# Design review of a minibinder against ribosomal protein uL18

The target was the bacterial large ribosomal subunit protein uL18.

Target sequence: MKHTKTEKRERRKMHIRKNLNGTSVKPRVFVFKSNKYFYAGVADDEKSIVLMSKMVHKKEEDIVKMAKTFASDLKKKKIEVAVFDRSGYRYHGLIAAFADELRNNGIKI

Starting minibinder, 84 residues: GEEEEEEVEKEFVDKNGRRRKAVMPRKPAGRLAVVLVRDLDADEPEDPVVAIPRDPSLSLEEILDRAIRAYLENPDAAEAYLNQ

Predicted structure:
Amino acid sequence: MKHTKTEKRERRKMHIRKNLNGTSVKPRVFVFKSNKYFYAGVADDEKSIVLMSKMVHKKEEDIVKMAKTFASDLKKKKIEVAVFDRSGYRYHGLIAAFADELRNNGIKI
Amino acid sequence: GEEEEEEVEKEFVDKNGRRRKAVMPRKPAGRLAVVLVRDLDADEPEDPVVAIPRDPSLSLEEILDRAIRAYLENPDAAEAYLNQ
């Protein structure tokens, strides 16, 4: 028995929504890129607020350095677990470098 | 397929005459759309954040318009999110 394309898409959309909503206890770490800059922040989707945000030049060295500070700031807020939102980007390159560095500094995503 | 960095943006001029750019991802996630408001004339990158609750009926352009309006009405609130 095979599923139609529509049924498969609908099931994936529901799963993604559940996985990407942040809470006060497990907030959402989001990222996005522009031509020159890399942005990262933390959203509490329950309270509809941004807990922190940072921006650096879109260079791996700067992103990794910022990720260390980002992880330290999360720990200061007593946040050690988060939902990672890659904002539609592929999980590779600079996105992966940022996420991997958060993990290296004790943030579970 | 493969998706490169994608963003939507809209330029505007703030009350002080500075050029700014509202920027967000093309595919926002979660219940809160996060929009950065960049000062195009600044040497240092300090982009205030405006958060807009997502409504399925809103286009990305309308989310940007709401973020621009919210920033213009209360810039100090937007700047409070920066590097908290």

All structures and binding effects described here were computed, not measured.

## 1. Glu7Phe

The first candidate replaced Glu7, in the binder's first strand, with phenylalanine. The starting design had no reliable placement on the target, so no contacts could be assigned to the glutamate. Benchmarked against that design, the Glu7Phe variant ranked higher for predicted binding and became the baseline.

The binder now took a defined pose, with Phe7 against target Phe32 and Tyr89. A nonpolar ring probably suited this aromatic patch better than a carboxylate, which is costly to withdraw from water.

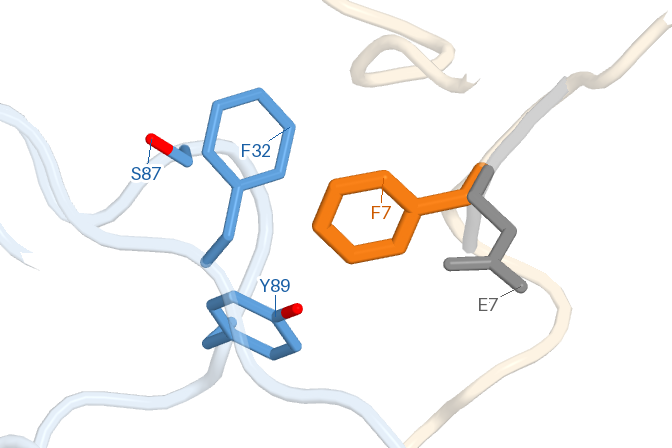
Glu7Phe with the old binder overlaid on the new pose, showing the old side chain in gray, the new one in orange, and target Phe32, Ser87 and Tyr89 in blue. Throughout, dashed lines are the polar contacts of just the one model drawn; a bond that most other predictions lack is treated as absent in the text.

## 2. Tyr81Phe

Tyr81, in the binder's third helix, rested against target Val50. Once Tyr81Phe was introduced, the modelled interaction persisted essentially unaltered, and the baseline kept its tyrosine.

Phe81 lay against the same valine. The substitution removed only a hydroxyl, which apparently added little to this nonpolar contact.

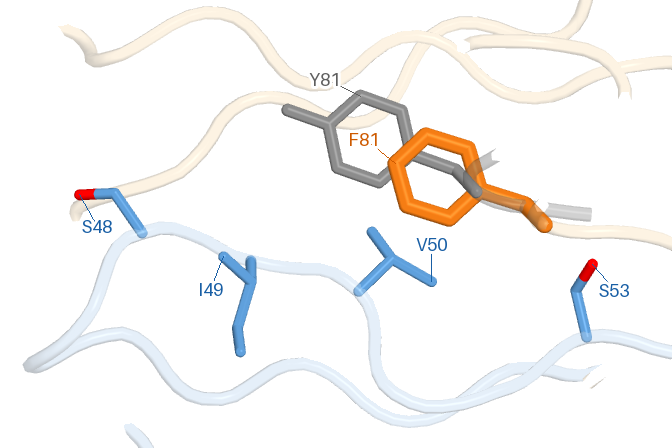
Tyr81Phe beside target Ser48, Ile49, Val50 and Ser53.

## 3. Gly1Thr

Threonine replaced the binder's N-terminal glycine, a loop residue with no stable target contact. The resulting variant was predicted to bind about as well as the baseline and was not kept.

Thr1 found no lasting partner either. Elsewhere, binder Pro25 lost its packing against target Ser87, at no evident cost.

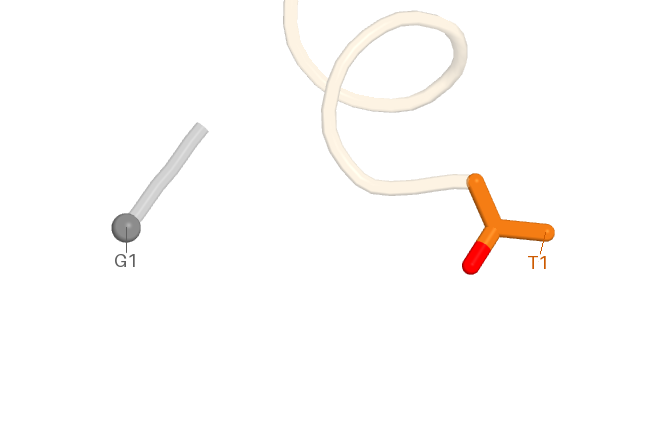
Gly1Thr with the old binder overlaid on the new pose and no target residue near enough to draw.

## 4. Phe7Tyr

This candidate added a hydroxyl to binder Phe7, the first-strand ring lying against target Phe32 and Tyr89. With Phe7Tyr, the computed association seemed to deteriorate, so phenylalanine stayed.

The binder could no longer be placed with confidence, leaving no new contacts to interpret. The hydroxyl may have been too bulky for the site, or partly buried without a hydrogen-bond partner. Together with the starting glutamate, the result suggested a preference for a wholly nonpolar side chain here.

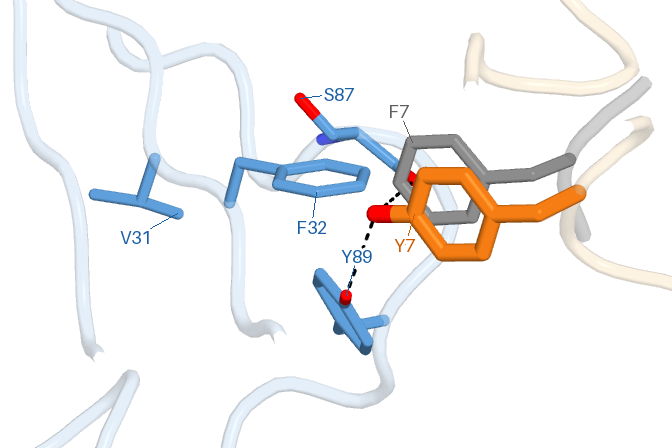
Phe7Tyr with target Val31, Phe32, Ser87 and Tyr89.

## 5. Ile63Val

Ile63 sat in the binder's second helix and had no consistent contact with the target. Introducing Ile63Val brought no real shift in predicted binding, and isoleucine was retained.

The shorter valine did not engage the target either. Binder Pro25 again lost contact with target Ser87, further suggesting that this contact was dispensable in that baseline.

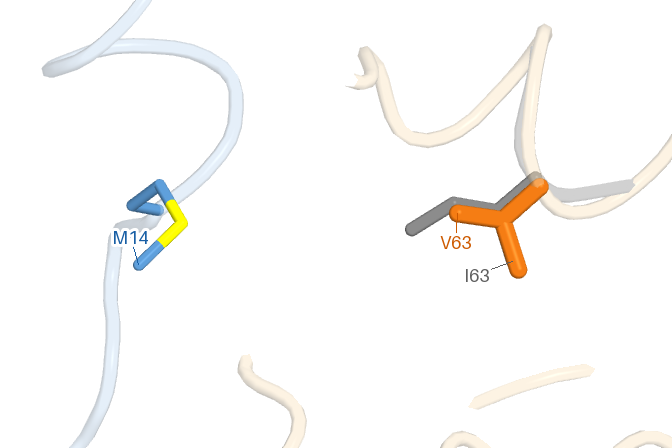
Ile63Val with target Met14.

## 6. Gly30Phe

Phenylalanine replaced Gly30, a binder loop residue that grazed target Leu20, Asn21, Arg28 and Asp45. The prediction gave reason to expect weaker binding from Gly30Phe, and it was dropped.

No dependable pose emerged. Glycine lets a backbone approach another surface closely and adopt conformations that are unfavorable for other residues. A large ring may have obstructed that approach or distorted the loop.

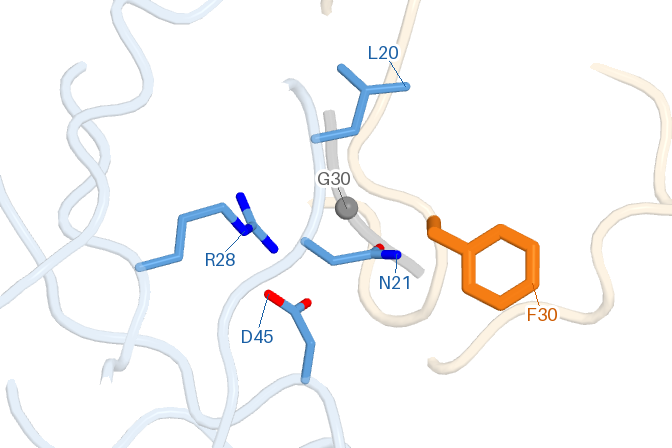
Gly30Phe among target Leu20, Asn21, Arg28 and Asp45.

## 7. Pro45Ala

Alanine replaced Pro45, which sat in a binder loop in light contact with target Tyr37 and Met55. Set against the baseline, the variant ranked about equally for computed binding and was not carried forward.

Ala45 brushed only Met55, while binder Asp43 gained a salt bridge to target Lys36. Removing the proline ring may have let the loop adjust, but the added charge pair brought no clear benefit.

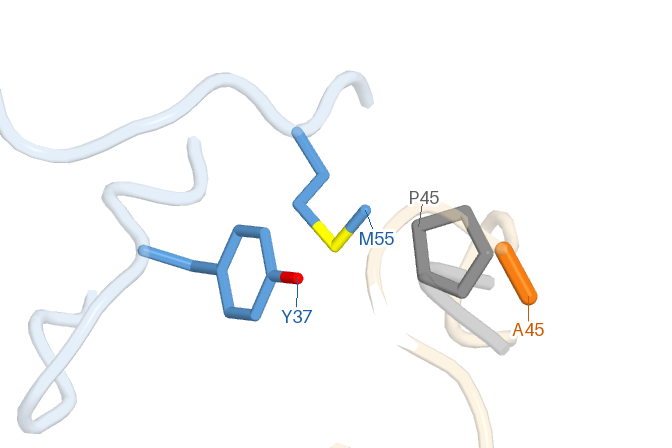
Pro45Ala beside target Tyr37 and Met55.

## 8. Gln84Tyr

The binder's C-terminal Gln84 made glancing contact with target Leu51 and Ser53. Once tyrosine took its place, the predicted interaction remained much as it was, and the baseline stood.

Tyr84 packed against Leu51 more fully than glutamine had. Chain ends are often mobile, so the cost of holding this one still may have offset the extra packing.

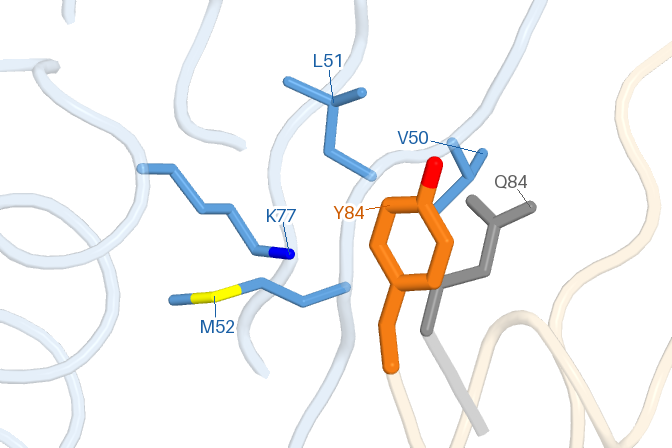
Gln84Tyr with target Val50, Leu51, Met52 and Lys77.

## 9. Gly30Leu

This candidate put leucine at binder Gly30, where the loop skimmed target Leu20, Asn21, Arg28 and Asp45. The upshot was a variant predicted to bind worse, so glycine remained.

As with phenylalanine, the complex had no trustworthy pose. An aromatic and an aliphatic side chain had now fared alike, pointing to limited room or a need for glycine's backbone freedom. These two substitutions could not distinguish the explanations.

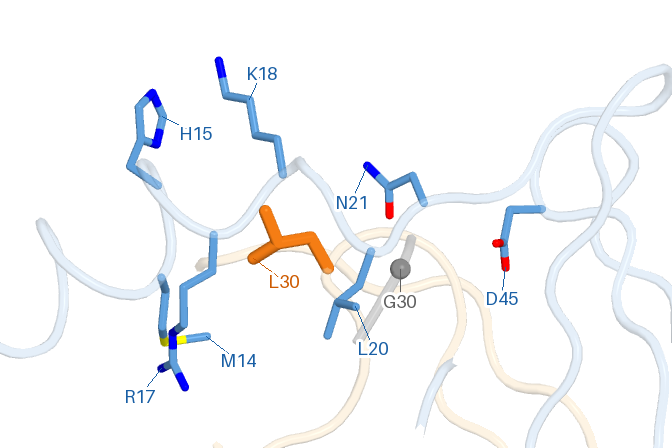
Gly30Leu with nearby target residues, including Lys18, Leu20, Asn21 and Asp45.

## 10. Leu36Phe

Leu36, in the binder's third strand, lay against target Tyr39. With Leu36Phe, the modelled association appeared to improve greatly, and the candidate became the baseline, carrying Phe7 with it.

Phe36 kept the Tyr39 contact and also reached target Phe30, Phe32 and Ser53. Its broad, flat ring probably covered this aromatic face of the target's sheet more completely than leucine could.

The pose shifted too. Binder Glu6 gained packing and a backbone hydrogen bond with target Tyr89, while binder Phe7 left Tyr89 and picked up target Ser34. Binder Val34 lost contact with target Phe32, and binder Asp47 lost its hydrogen bond to target Tyr39. The predicted gain may therefore have reflected the resettled interface as well as the ring's own contacts.

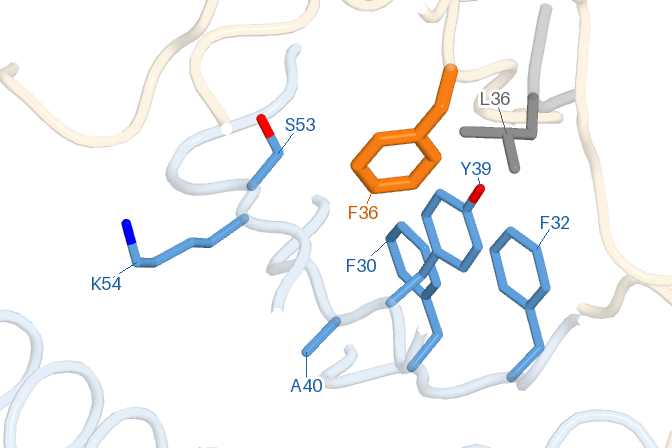
Leu36Phe with target Phe30, Phe32, Tyr39, Ala40, Ser53 and Lys54.

## 11. Asp47Gln

In the shifted pose, binder loop residue Asp47 only grazed target Met55. Introducing Asp47Gln gave an improvement in predicted binding, and the substitution joined the baseline.

Gln47 packed against Met55, plausibly because a longer, neutral side chain lies more comfortably along methionine than a short, charged one. Its neighbors also engaged: binder Pro45 formed a backbone-to-backbone hydrogen bond with Met55, and binder Glu46 formed a salt bridge with target Lys54. Better seating of this loop apparently outweighed the loss of packing between binder Ala29 and target Leu20.

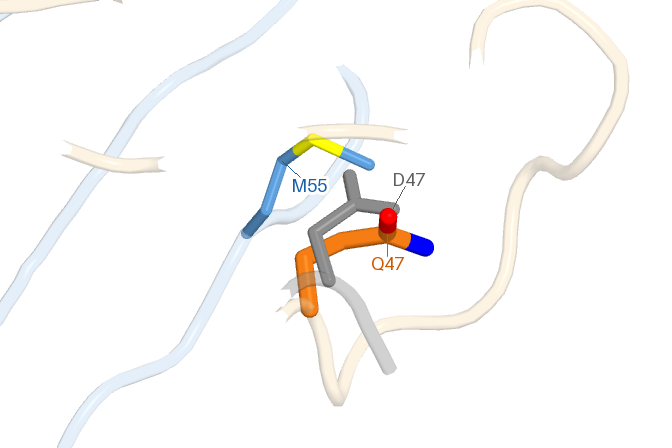
Asp47Gln beside target Met55.

## 12. Val34Pro

Proline replaced Val34, a residue in the binder's third strand that packed against target Phe30 and Val50. There was reason to expect that Val34Pro weakened binding, and valine was kept.

Pro34 held on to Phe30 but not Val50. Binder Val23 also lost its packing with target Phe32, and binder Ala29 its backbone hydrogen bond to target Arg28. Proline lacks an amide hydrogen and restricts the backbone, so it probably distorted the strand and disturbed contacts beyond its own.

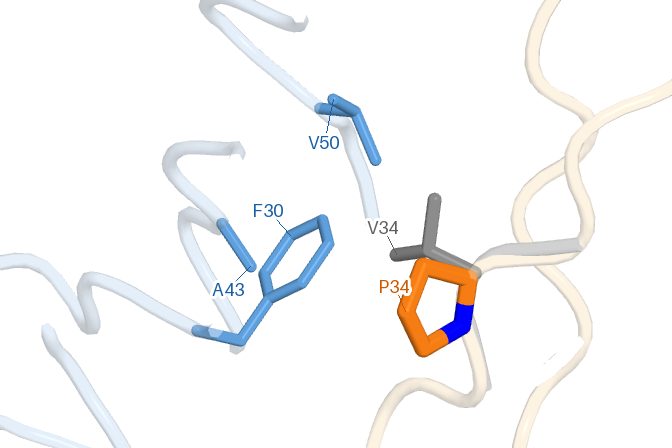
Val34Pro with target Phe30, Ala43 and Val50.

## 13. Phe7Leu

Leucine replaced binder Phe7, which by now rested against target Ser34 and Asn35. Compared with the baseline, this variant ranked about level for predicted binding, so Phe7 stayed.

Leu7 contacted target Phe32 and Ser34. Binder Ala29, Arg38 and Asp43 gained packing against target Leu20, Tyr39 and His57, respectively, while binder Val23 lost contact with Tyr39. At least in the shifted pose, a nonpolar side chain seemed sufficient at this first-strand position, with or without a ring.

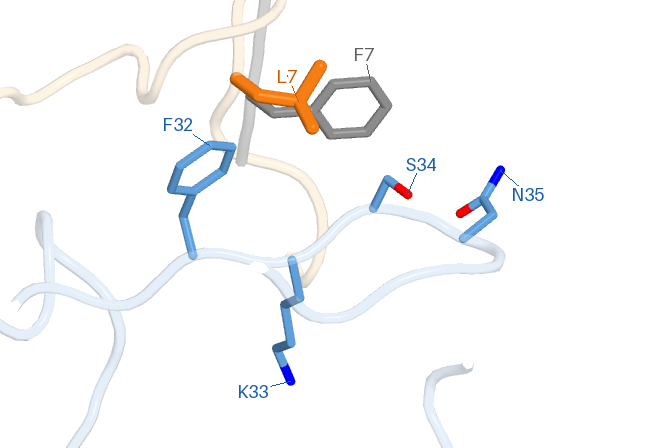
Phe7Leu beside target Phe32, Lys33, Ser34 and Asn35.

## 14. Tyr81Ser

Tyr81, in the binder's third helix, had only marginal contact with target Val50 in this baseline. Once Tyr81Ser was introduced, the computed interaction carried on largely unchanged, and the substitution was not adopted.

Ser81 had no persistent target contact, and binder Ala29 regained its packing against target Leu20. Losing the ring mattered as little as losing the hydroxyl had, suggesting that this position was peripheral.

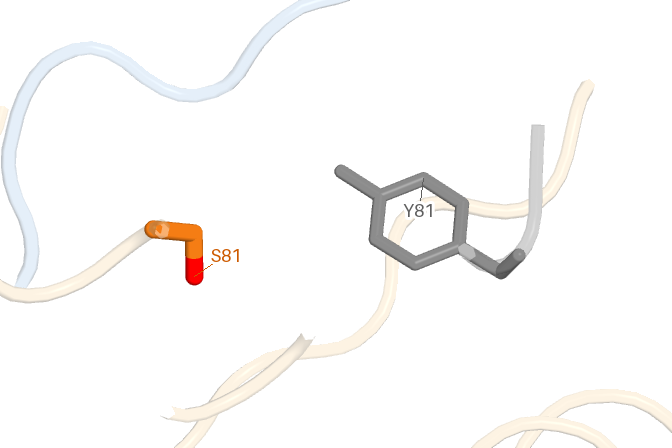
Tyr81Ser with the old binder overlaid on the new pose and no target residue within drawing range.

## 15. Asp76Glu

This candidate lengthened Asp76, a binder loop residue with no regular target partner, to glutamate. In short, the variant was predicted to bind about the same, and aspartate was retained.

Glu76 likewise made no steady contact. Binder Glu3 gained a salt bridge to target Lys33, and binder Ala29 again met target Leu20, but these additions gave no discernible advantage.

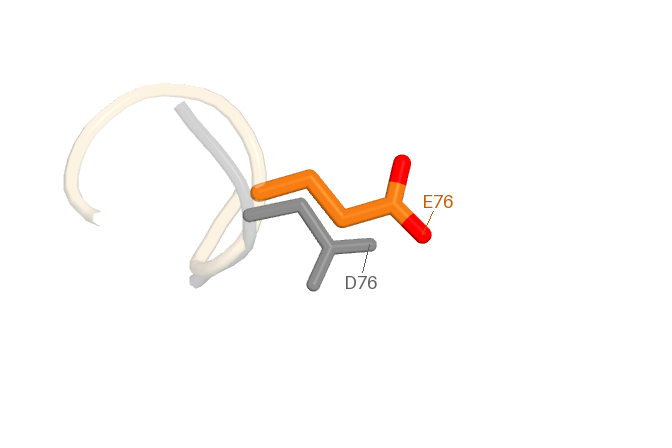
Asp76Glu, with no target residue close enough to show.

## 16. Glu6Asp

Glu6, in the binder's first helix, packed against target Tyr89 and made a backbone hydrogen bond to it. With Glu6Asp, the predicted association seemed to hold, and the baseline was left as it was.

Asp6 preserved both interactions, and binder Ala29 picked up target Leu20. A bond made through the backbone need not depend on side-chain length, which could explain why the shorter acid served equally well.

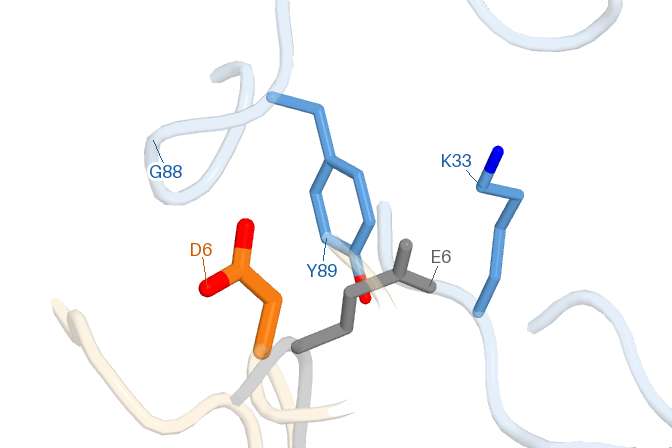
Glu6Asp with target Lys33, Gly88 and Tyr89.

## 17. Arg31Gln

Binder loop residue Arg31 made backbone hydrogen bonds to target Asn21 and Asp45 and packed against Asn21. Introducing Arg31Gln produced no appreciable shift in modelled binding, so arginine stayed.

Gln31 reproduced those contacts, suggesting that backbone position mattered more than positive charge. Binder Glu3 paired with target Lys33, and binder Ala29 packed against target Leu20. Both contacts had also appeared with unrelated substitutions, so they probably reflected small variations in pose.

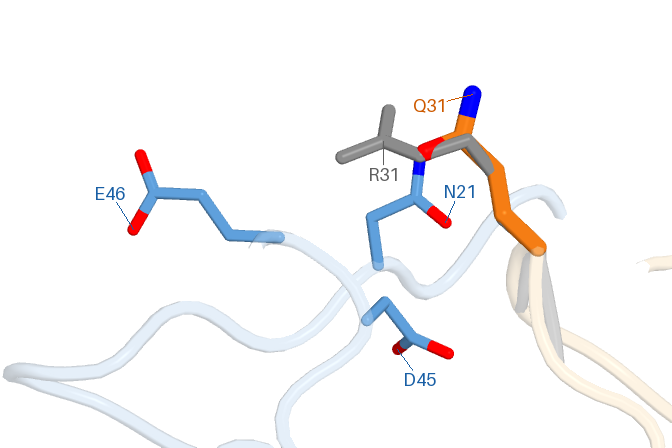
Arg31Gln beside target Asn21, Asp45 and Glu46.

## The final design

The best design was candidate 11, which combined Glu7Phe, Leu36Phe and Asp47Gln. It ranked far above the starting design for predicted binding and had a confidently modelled interface.

Final sequence: GEEEEEFVEKEFVDKNGRRRKAVMPRKPAGRLAVVFVRDLDADEPEQPVVAIPRDPSLSLEEILDRAIRAYLENPDAAEAYLNQ

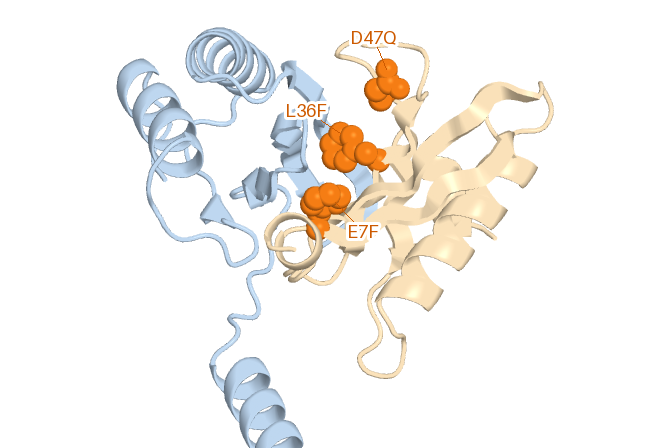
The final complex, with the target in pale blue, the binder in pale orange and the side chains that differ from the start as orange spheres.

## What this target wants from a binder

The predictions favored nonpolar coverage of the target's sheet around Phe30, Phe32, Tyr39 and Val50. Phenylalanine at binder position 36 gave the standout gain, and binder Val23, Pro25, Val34 and Val49 completed the packing on this surface. At binder position 7, phenylalanine outranked glutamate and tyrosine before the pose shifted, and leucine matched it afterward. At position 47, neutral glutamine was preferred to aspartate beside target Met55.

Polar contacts bordered this core. Binder residues 29 to 32 made backbone hydrogen bonds with target Leu20, Asn21, Arg28 and Asp45, as binder Glu6 did with target Tyr89. Binder Asp43 hydrogen-bonded to target Tyr37 and His57, and binder Glu46 paired with target Lys54. Binder positions 6 and 31 tolerated substitutions that preserved their backbone bonds, while those tried at 1, 45, 63, 76, 81 and 84 made little difference.

The predictions favored keeping glycine at binder position 30 and a strand-compatible nonpolar residue at 34, and avoiding bulk at 30, proline at 34, and a charged or hydroxyl-bearing side chain at 7.